The target is a TfoX/Sxy family protein: MNSTPRLLHDRFLFDAAFNEVRDIDAPVHEGAMFGCPAAFVGRHIAFCVYGSGLGIKLPAERAAALVQSGRAFAFQPYGRSAMNEWVELRIERDRVDEIAPVLAEAIRFAQRDQSGA

The starting nanobody, numbered sequentially along its chain: EVQLVESGGGLVQPGGSLTLSCAASGFTVSSYDMAWYRQAPGKKRELVAAILSNGDPIYMDSVKGRFTISRDNAKNSVYLQMNSLRAEDTAVYYCARWGLSSSRYASWGQGTLVTVSS

Co-folded model of the target and the binder:
Amino acid sequence: MNSTPRLLHDRFLFDAAFNEVRDIDAPVHEGAMFGCPAAFVGRHIAFCVYGSGLGIKLPAERAAALVQSGRAFAFQPYGRSAMNEWVELRIERDRVDEIAPVLAEAIRFAQRDQSGA
Amino acid sequence: EVQLVESGGGLVQPGGSLTLSCAASGFTVSSYDMAWYRQAPGKKRELVAAILSNGDPIYMDSVKGRFTISRDNAKNSVYLQMNSLRAEDTAVYYCARWGLSSSRYASWGQGTLVTVSS
């Protein structure tokens, strides 16, 4: 009976990414942010799927270093200016195990209080 | 050329300990996130532990409290100290350098086998 739903955001990519880090010792849970599937610790987002890419929240100096070195793209949802605590990774879902460390880093960043350090 | 060479695997009894080593060449380990993964027969390769470029360690819940990741920047090497080993820790262990999000994925070593058996 499913006639033609159209996903704006790659739910399968999100599920694959979440599964890679679900065993981390942190109270991570699934939610949504403006319709994007997202991983949270409490009220703090760690990562999301926007379209076909992974948006990953990291400390600003870390995010800048990854973009500067060409290891990640700036995250610019809705055509906005680059967000300074975010990067975007573009990866096929069958390779998300290779980025599990940076997903785990984002969860640890979301666990920290307002210091963001 | 990037190379990662794991060593230190072997046969050990439950409750025993092993230290795995990863010698890196072609890059500086402290400039990258480094990780240990493992793959048991018939299972998907899974993250075990990571050490971020700033030195902060991350552990998956299954190994927290038993395993310790570390690095020695002078030897350009990463280590995994494994204590209180269990049968479910039996796997090929891989050292990895975290890669780019494009078609260049993580760089892997050849692996070292750890067998935990009576």
């Amino acid at each position: 009976m499913n006639s033609t739903p159209r996903l704006l955001h790659d739910r399968f990519l999100f599920d694959a990414a979440f599964n890679e880090v679900r065993d981390i010792d942190a109270p991570v849970h699934e939610g949504a942010m403006f319709g994007c599937p997202a991983a949270f610790v409490g009220r703090h987002i760690a990562f999301c799927v926007y379209g076909s890419g992974l948006g990953i929240k990291l400390p600003a100096e870390r995010a800048a270093a990854l973009v500067q070195s060409g290891r990640a793209f700036a995250f610019q949802p809705y055509g906005r200016s680059a967000m300074n605590e975010w990067v975007e990774l573009r990866i096929e879902r069958d390779r998300v195990d290779e980025i599990a460390p940076v997903l785990a880093e984002a969860i640890r960043f979301a666990q920290r209080d307002q210091s963001g350090a | 050329e990037v190379q990662l060479v794991e060593s230190g695997g072997g046969l050990v009894q439950p409750g025993g300990s092993l230290t795995l080593s990863c010698a890196a060449s072609g890059f500086t380990v402290s400039s990258y996130d480094m990780a240990w993964y493992r793959q048991a027969p018939g299972k998907k390769r899974e993250l075990v532990a990571a050490i971020l470029s700033n030195g902060d360690p991350i552990y998956m819940d299954s190994v927290k409290g038993r395993f310790t990741i570390s690095r020695d920047n002078a030897k350009n090497s990463v280590y995994l100290q494994m204590n209180s080993l269990r049968a479910e820790d039996t796997a090929v262990y891989y050292c990895a350098r975290w890669g780019l999000s494009s078609s260049r994925y993580a760089s892997w070593g050849q692996g070292t086998l750890v067998t935990v058996s009576s």

All structures and outcomes here are computed, so statements about binding describe the quality of a predicted interface and rest on no experiment.

What does p.Asp33Gln + p.Ser102Glu do to the starting nanobody? Predicted binding is reduced, and the starting design remains the parent, the best design so far. In CDR1, Asp33 forms a salt bridge with target Arg62, despite the like charge of target Glu105 nearby. Gln33 trades that bridge for a hydrogen bond to the backbone of target Pro101. Position 102 in CDR3 makes no lasting contact either way, so the lost bridge is the likelier cause.

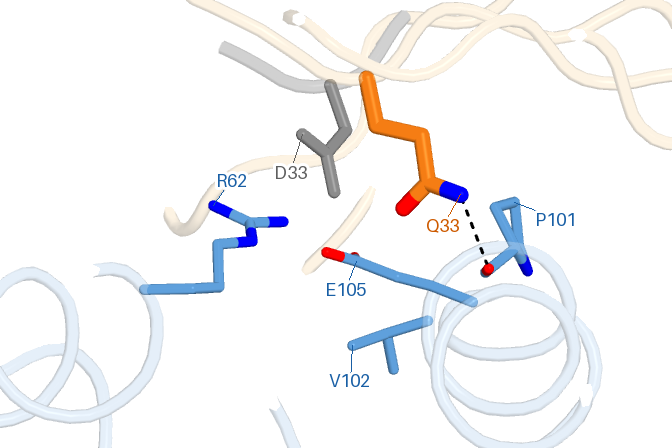
The edit p.Asp33Gln, with the old side chain in gray, the new one in orange and target Arg62, Pro101, Val102 and Glu105 in blue. These views use one predicted model apiece and draw its polar contacts as dashes; the text goes by what most predictions agree on, which may be fewer bonds.

How does p.Ser31Tyr + p.Trp98Tyr fare? It brings a large predicted loss, and the nanobody can no longer be placed reliably on the target. Ser31 in CDR1 only grazes target Arg71, whereas Trp98 in CDR3 rests against target Leu66, Ile99 and Val102. A smaller, more polar ring may cover this hydrophobic patch poorly, though Tyr31 could contribute too.

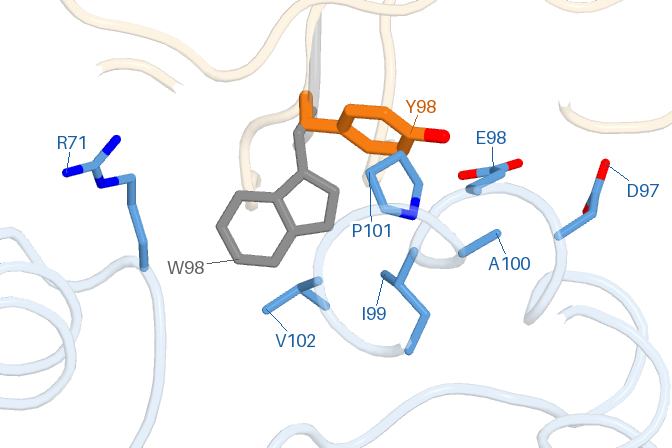
The edit p.Trp98Tyr, with target Arg71 and the stretch from Asp97 to Val102.

What follows from p.Ile58Tyr alone? The modelled interface deteriorates sharply, leaving no dependable binding arrangement. Ile58 in CDR2 lies against Ala104, Glu105 and Arg108 on a target helix. That surface appears to suit a compact aliphatic side chain better than a long, rigid aromatic one.

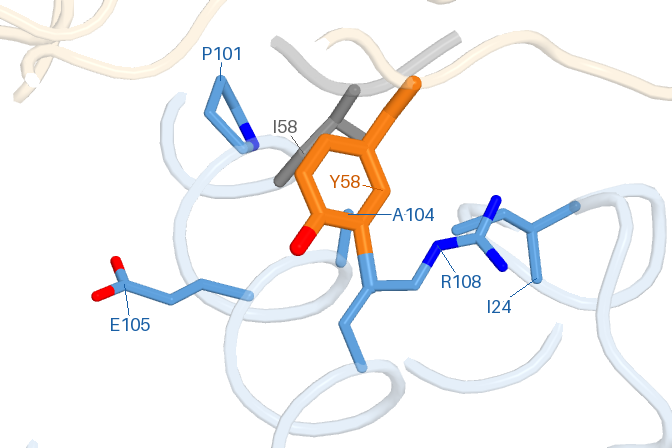
The edit p.Ile58Tyr among target Ile24, Pro101, Ala104, Glu105 and Arg108.

What is the effect of p.Gly55Asp + p.Ser102Asn? Predicted binding is improved, and this variant becomes the parent. Neither position, in CDR2 and CDR3 respectively, holds a steady contact before or after, so the effect seems indirect. Binder Asp56 gains a salt bridge with target Arg108, while binder Tyr37 and Tyr105 reach target Pro101 and Leu89, respectively. In exchange, binder Trp98 loses target Ile99, and binder Ala106 its backbone hydrogen bond to target Glu98. Neither edit can be credited alone.

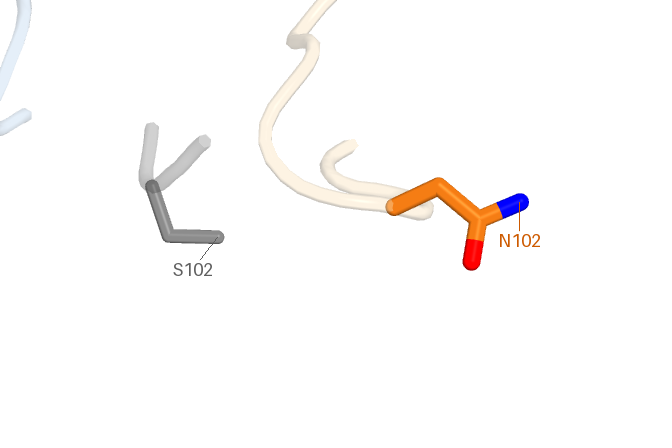
The edit p.Ser102Asn, with the old binder laid onto the new pose and no target residue near enough to draw.

How does p.Ser31Lys + p.Asp33Tyr compare with this parent? It is predicted to destabilize the complex greatly. Lys31 finds no steady partner, while Tyr33 lies against target Arg62 and Glu105 and hydrogen-bonds to both. As with Gln33, however, the salt bridge is gone, which suggests that neutral hydrogen bonds are a poor substitute for a negative charge here.

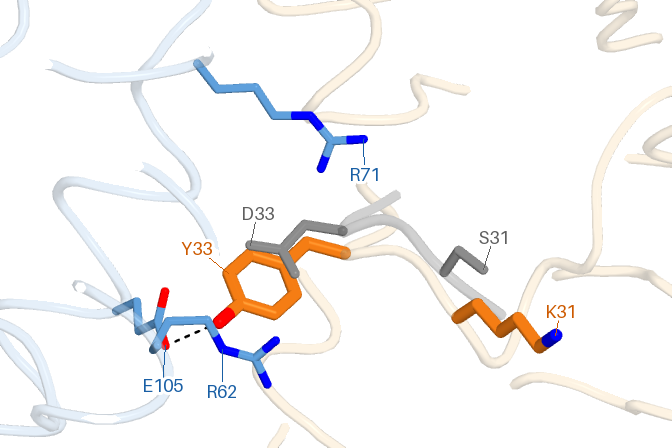
The edits p.Ser31Lys + p.Asp33Tyr, with target Arg62, Arg71 and Glu105.

What happens with p.Ser31Asp + p.Leu100Ser? The modelled interface improves, and both edits are carried forward. Asp31 has no stable contact, and Ser100 in CDR3 only brushes target Arg71, against which the leucine rested. Elsewhere, binder Trp98 recovers target Ile99, and binder Arg104 meets target Arg90 and hydrogen-bonds to its backbone. Binder Tyr105 gives up its contact with target Leu89 and hydrogen bonds to target Arg90 and Glu98. A smaller residue at 100 may let CDR3 settle differently, or the added negative charge may suit the surroundings of target Arg71.

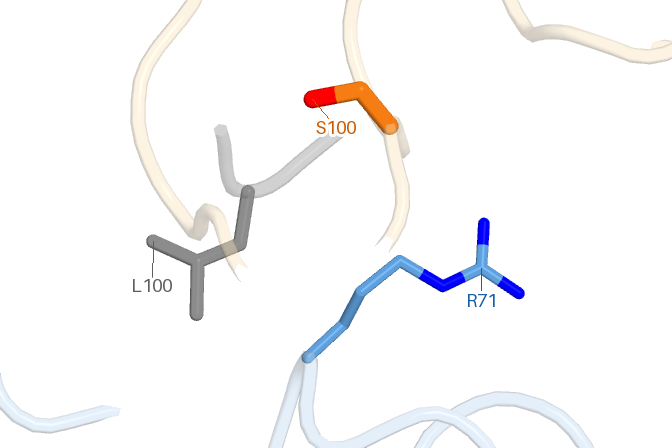
The edit p.Leu100Ser beside target Arg71, with the old binder superposed on the new pose.

What does p.Ala106Arg change? Predicted binding is greatly reduced. In the current parent, Ala106 of CDR3 touches target Glu98 and again hydrogen-bonds to it through its backbone. Arginine keeps the contact but loses the bond, and forms no salt bridge despite its opposite charge. Binder Arg104 and Tyr105 lose hydrogen bonds too, as if the long side chain displaced this part of the loop.

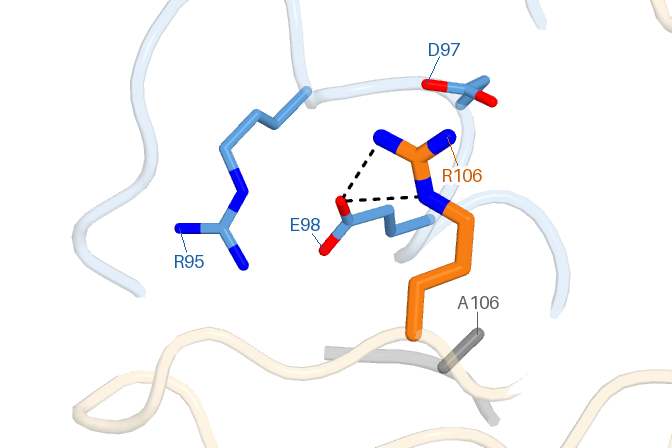
The edit p.Ala106Arg near target Arg95, Asp97 and Glu98.

And what of p.Ala106Leu? The result is a large predicted loss. Leucine also touches target Glu98 without the backbone hydrogen bond, while binder Tyr105 parts from target Glu92 and binder Tyr37 loses its packing against target Asp97. Since a charged and a hydrophobic replacement behave alike, size is the probable difficulty.

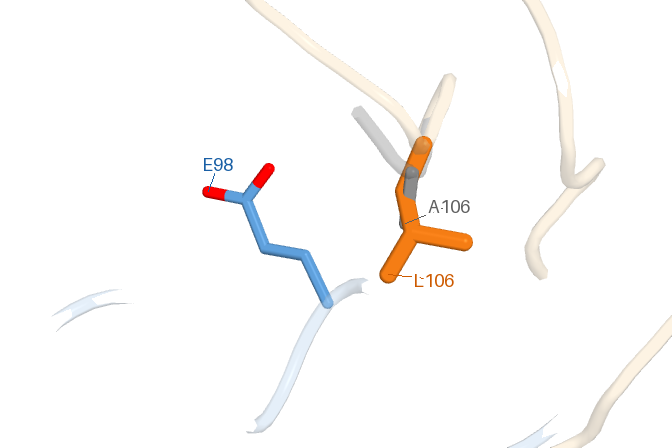
The edit p.Ala106Leu next to target Glu98.

How does the complex respond to p.Ser100Arg + p.Tyr105Lys? The modelled interface deteriorates severely, with no trustworthy placement of the binder. The parent's Tyr105, in CDR3, lies against target Ile91, Glu92, Arg95 and Glu98 and hydrogen-bonds to Glu92. Lysine lacks that broad ring, and Arg100 would bring positive charge near target Arg71. Either change could be responsible.

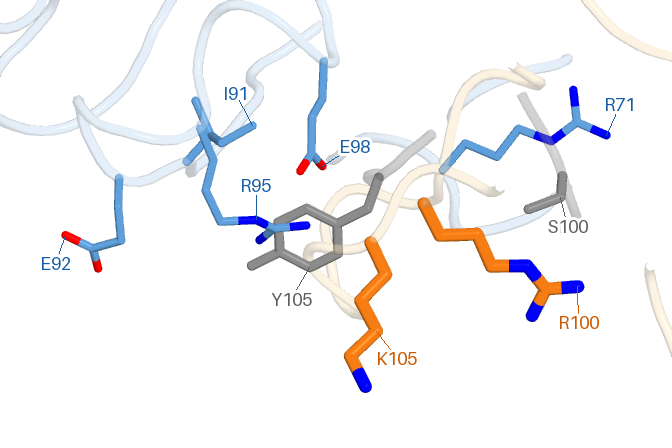
The edits p.Ser100Arg + p.Tyr105Lys, with target Arg71, Ile91, Glu92, Arg95 and Glu98.

What comes of p.Trp98Phe + p.Tyr105Leu? Predicted binding falls steeply, and the binder's position becomes uncertain. Trp98 in the parent spans target Leu66, Leu89, Ile99 and Val102. Both replacements are hydrophobic but smaller, and Leu105 has no hydroxyl, so hydrophobicity alone seems insufficient at one or both sites.

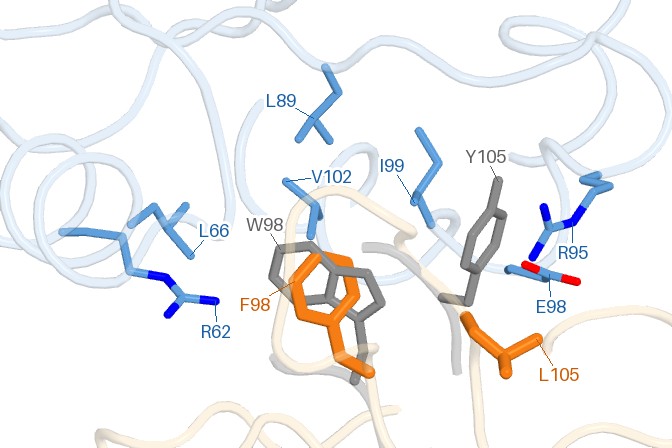
The edits p.Trp98Phe + p.Tyr105Leu, with target residues including Leu66, Leu89, Arg95, Glu98, Ile99 and Val102.

Where does p.Ile58Phe + p.Trp98His leave the design? It is predicted to destabilize the complex severely, and no convincing arrangement emerges. Binder Ile58, which in this parent touches target Ile24 and Ala104, again becomes aromatic, while His98 offers a small polar ring to a hydrophobic patch. Both echo earlier losses, but their shares cannot be separated.

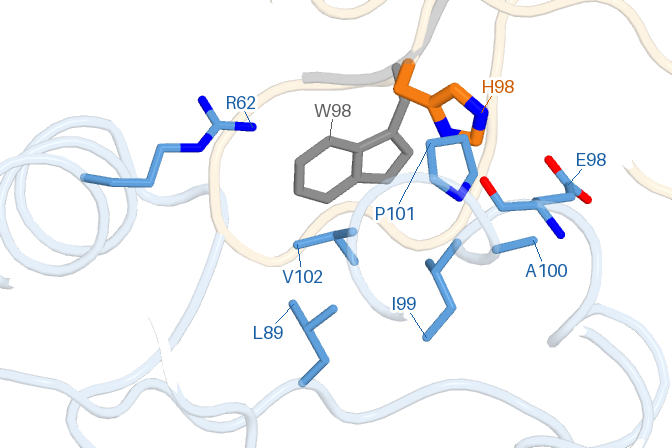
The edit p.Trp98His, overlaid on the parent's pose, with target residues including Arg62, Leu89, Ile99 and Val102.

What does p.Ser100Asp + p.Tyr105Trp yield? Predicted binding is reduced. Asp100, like serine, only skims target Arg71 and forms no salt bridge. Trp105 retains target Ile91, Arg95 and Glu98 but loses Glu92 and the hydrogen bond to it. Binder Arg104 also leaves target Arg90, and binder Asp56 loses its bridge to target Arg108, so the cost may be spread across the interface.

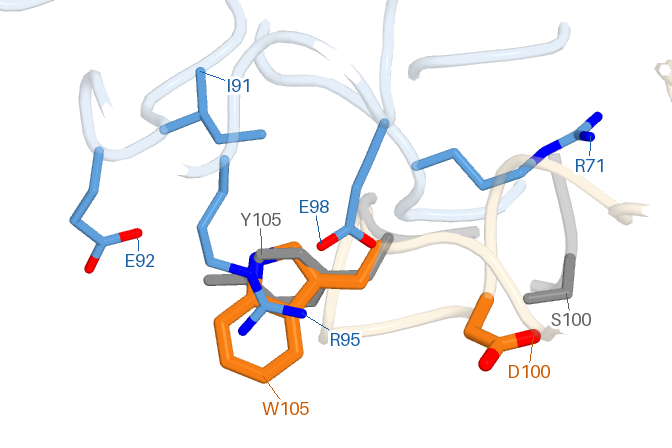
The edits p.Ser100Asp + p.Tyr105Trp among target Arg71, Ile91, Glu92, Arg95 and Glu98.

How does p.Asp56Phe + p.Ser100Ile turn out? It gives a large predicted loss. Asp56 in CDR2 pairs with target Arg108 and Arg112, whereas phenylalanine merely leans on Arg112. Ile100 restores packing against target Arg71, and binder Tyr105 replaces binder Arg104 at target Arg90, but the backbone of binder Pro57 loses its hydrogen bond to target Arg108. Removing the acid from the arginine pair is a plausible main cause.

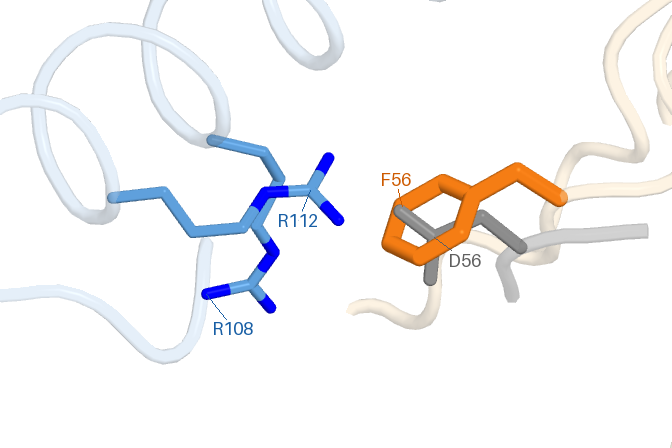
The edit p.Asp56Phe facing target Arg108 and Arg112.

What results from p.Leu52Lys + p.Gly99Glu? The modelled interface deteriorates greatly, and its geometry can no longer be trusted. Leu52 in CDR2 rests on target Glu105, and Gly99 in CDR3 lightly touches target Arg71. Each new charge looks complementary to its neighbour, but lysine may sacrifice useful packing, and the loop may need glycine's small size or flexibility.

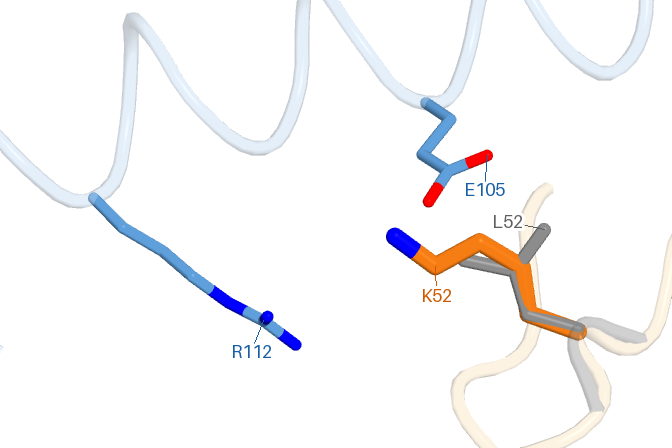
The edit p.Leu52Lys, with the variant laid onto the parent's pose, near target Glu105 and Arg112.

What about p.Ile58Trp + p.Ala106Asn? Predicted binding is sharply reduced, with no reliable model of the complex. Trp58 would put a bulky ring by target Ile24 and Ala104, and Asn106 enlarges the residue whose backbone bonds to target Glu98. Crowding at either site would fit the earlier variants.

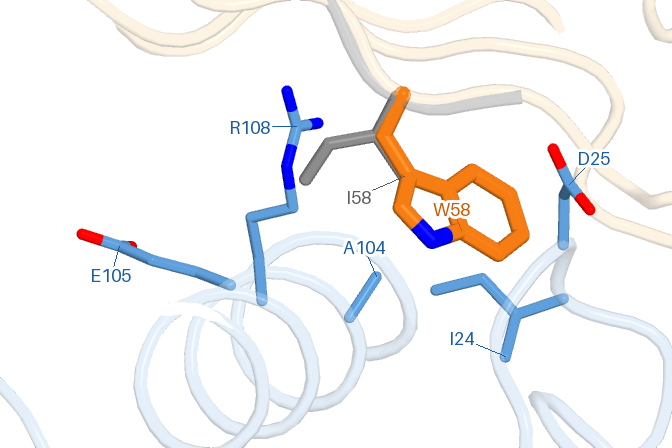
The edit p.Ile58Trp, superposed on the parent's pose, with target Ile24, Asp25, Ala104, Glu105 and Arg108.

How does p.Arg104Thr affect the complex? It brings a predicted gain and joins the parent. In CDR3, Arg104 lies against target Arg90 and bonds to its backbone, whereas threonine makes only glancing contact with target Arg71, Leu89, Arg90, Ile91 and Ile99. Binder Trp98 gains target Pro101, binder Tyr105 trades its earlier contacts with target Glu92 for a bond to that residue's backbone, and binder Met60 loses target Val21. The contacts do not clearly explain the gain, though removing a positive charge near target arginines may help.

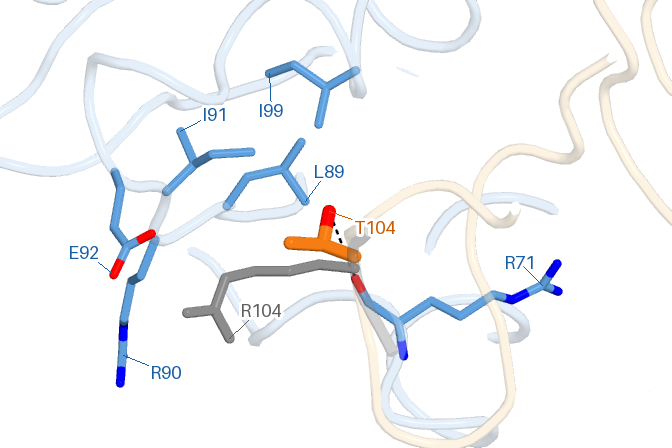
The edit p.Arg104Thr among target Arg71, Leu89, Arg90, Ile91, Glu92 and Ile99.

What does p.Tyr105Trp do on its own? The modelled interface deteriorates greatly. Tryptophan keeps target Ile91, Arg95 and Glu98 and adds Leu89, Arg90 and Ile99, but loses the hydrogen bond to the backbone of target Glu92. Binder Trp98 also loses target Pro101, and binder Asn102 its backbone bond with target Ser69. Wider contact apparently cannot make up for lost hydrogen bonds and an altered fit of the loop.

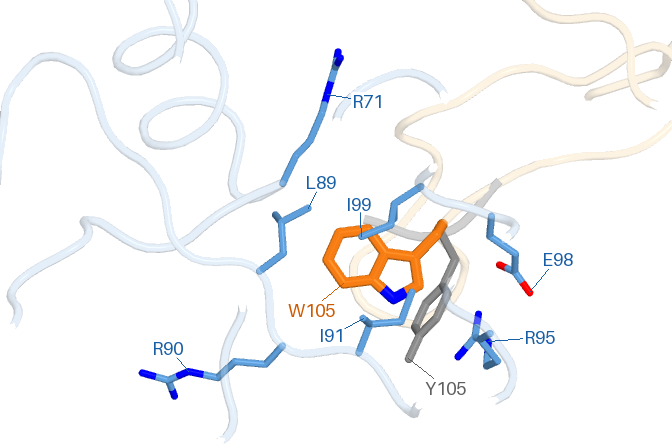
The edit p.Tyr105Trp, with target residues including Leu89, Arg90, Ile91, Arg95, Glu98 and Ile99.

What is the effect of p.Ser101Thr? Predicted binding is essentially unchanged, and the parent is kept. Both residues at this CDR3 position only graze target Ser69, so the extra methyl group presumably has little to engage.

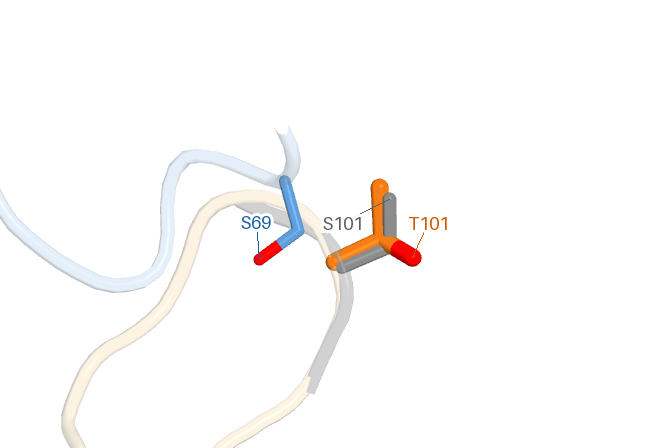
The edit p.Ser101Thr beside target Ser69.

The best design overall carries p.Ser31Asp + p.Gly55Asp + p.Leu100Ser + p.Ser102Asn + p.Arg104Thr. Its interface is modelled with confidence, and its predicted binding is greatly improved over the start.

Its sequence is: EVQLVESGGGLVQPGGSLTLSCAASGFTVSDYDMAWYRQAPGKKRELVAAILSNDDPIYMDSVKGRFTISRDNAKNSVYLQMNSLRAEDTAVYYCARWGSSNSTYASWGQGTLVTVSS

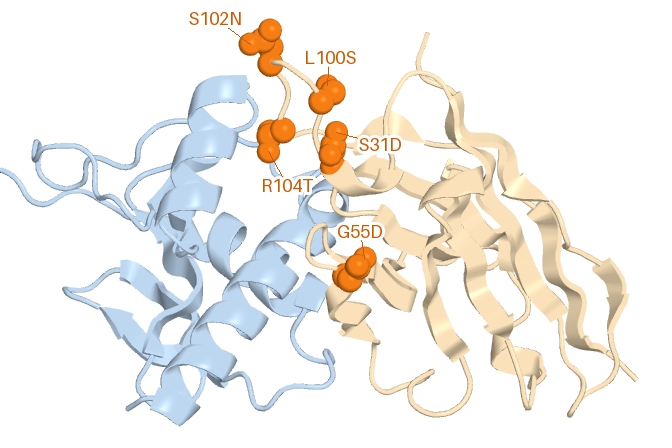
The final complex, with the target in pale blue, the binder in pale orange and the side chains that differ from the start as orange spheres.

Against this target, the predictions favor a CDR3 with tryptophan at 98, covering target Leu66, Leu89, Ile99, Pro101 and Val102, and tyrosine at 105, lying against target Ile91, Arg95 and Glu98 while bonding to the backbone of Glu92. They favor a small alanine at 106, whose backbone reaches target Glu98, and a compact aliphatic residue at 58. Aspartates at binder positions 33 and 56 suit target Arg62 and Arg112. The evidence for 33, 56 and 98 comes only from paired edits, as does the case for keeping binder Leu52 and Gly99. The framework, never edited, adds salt bridges from binder Lys44, Arg45 and Lys64 to target Glu20, Asp97 and Asp25, respectively.

The predicted gains come from small polar or acidic residues placed around these anchors, and in the final model the backbones of binder Asn102 and Ser103 pair with those of target Ser69 and Gly70. The predictions argue against aromatic rings at binder position 58, bulk at 106, neutralizing 33 or 56, and replacing Trp98 or Tyr105, even with a residue that touches more of the target.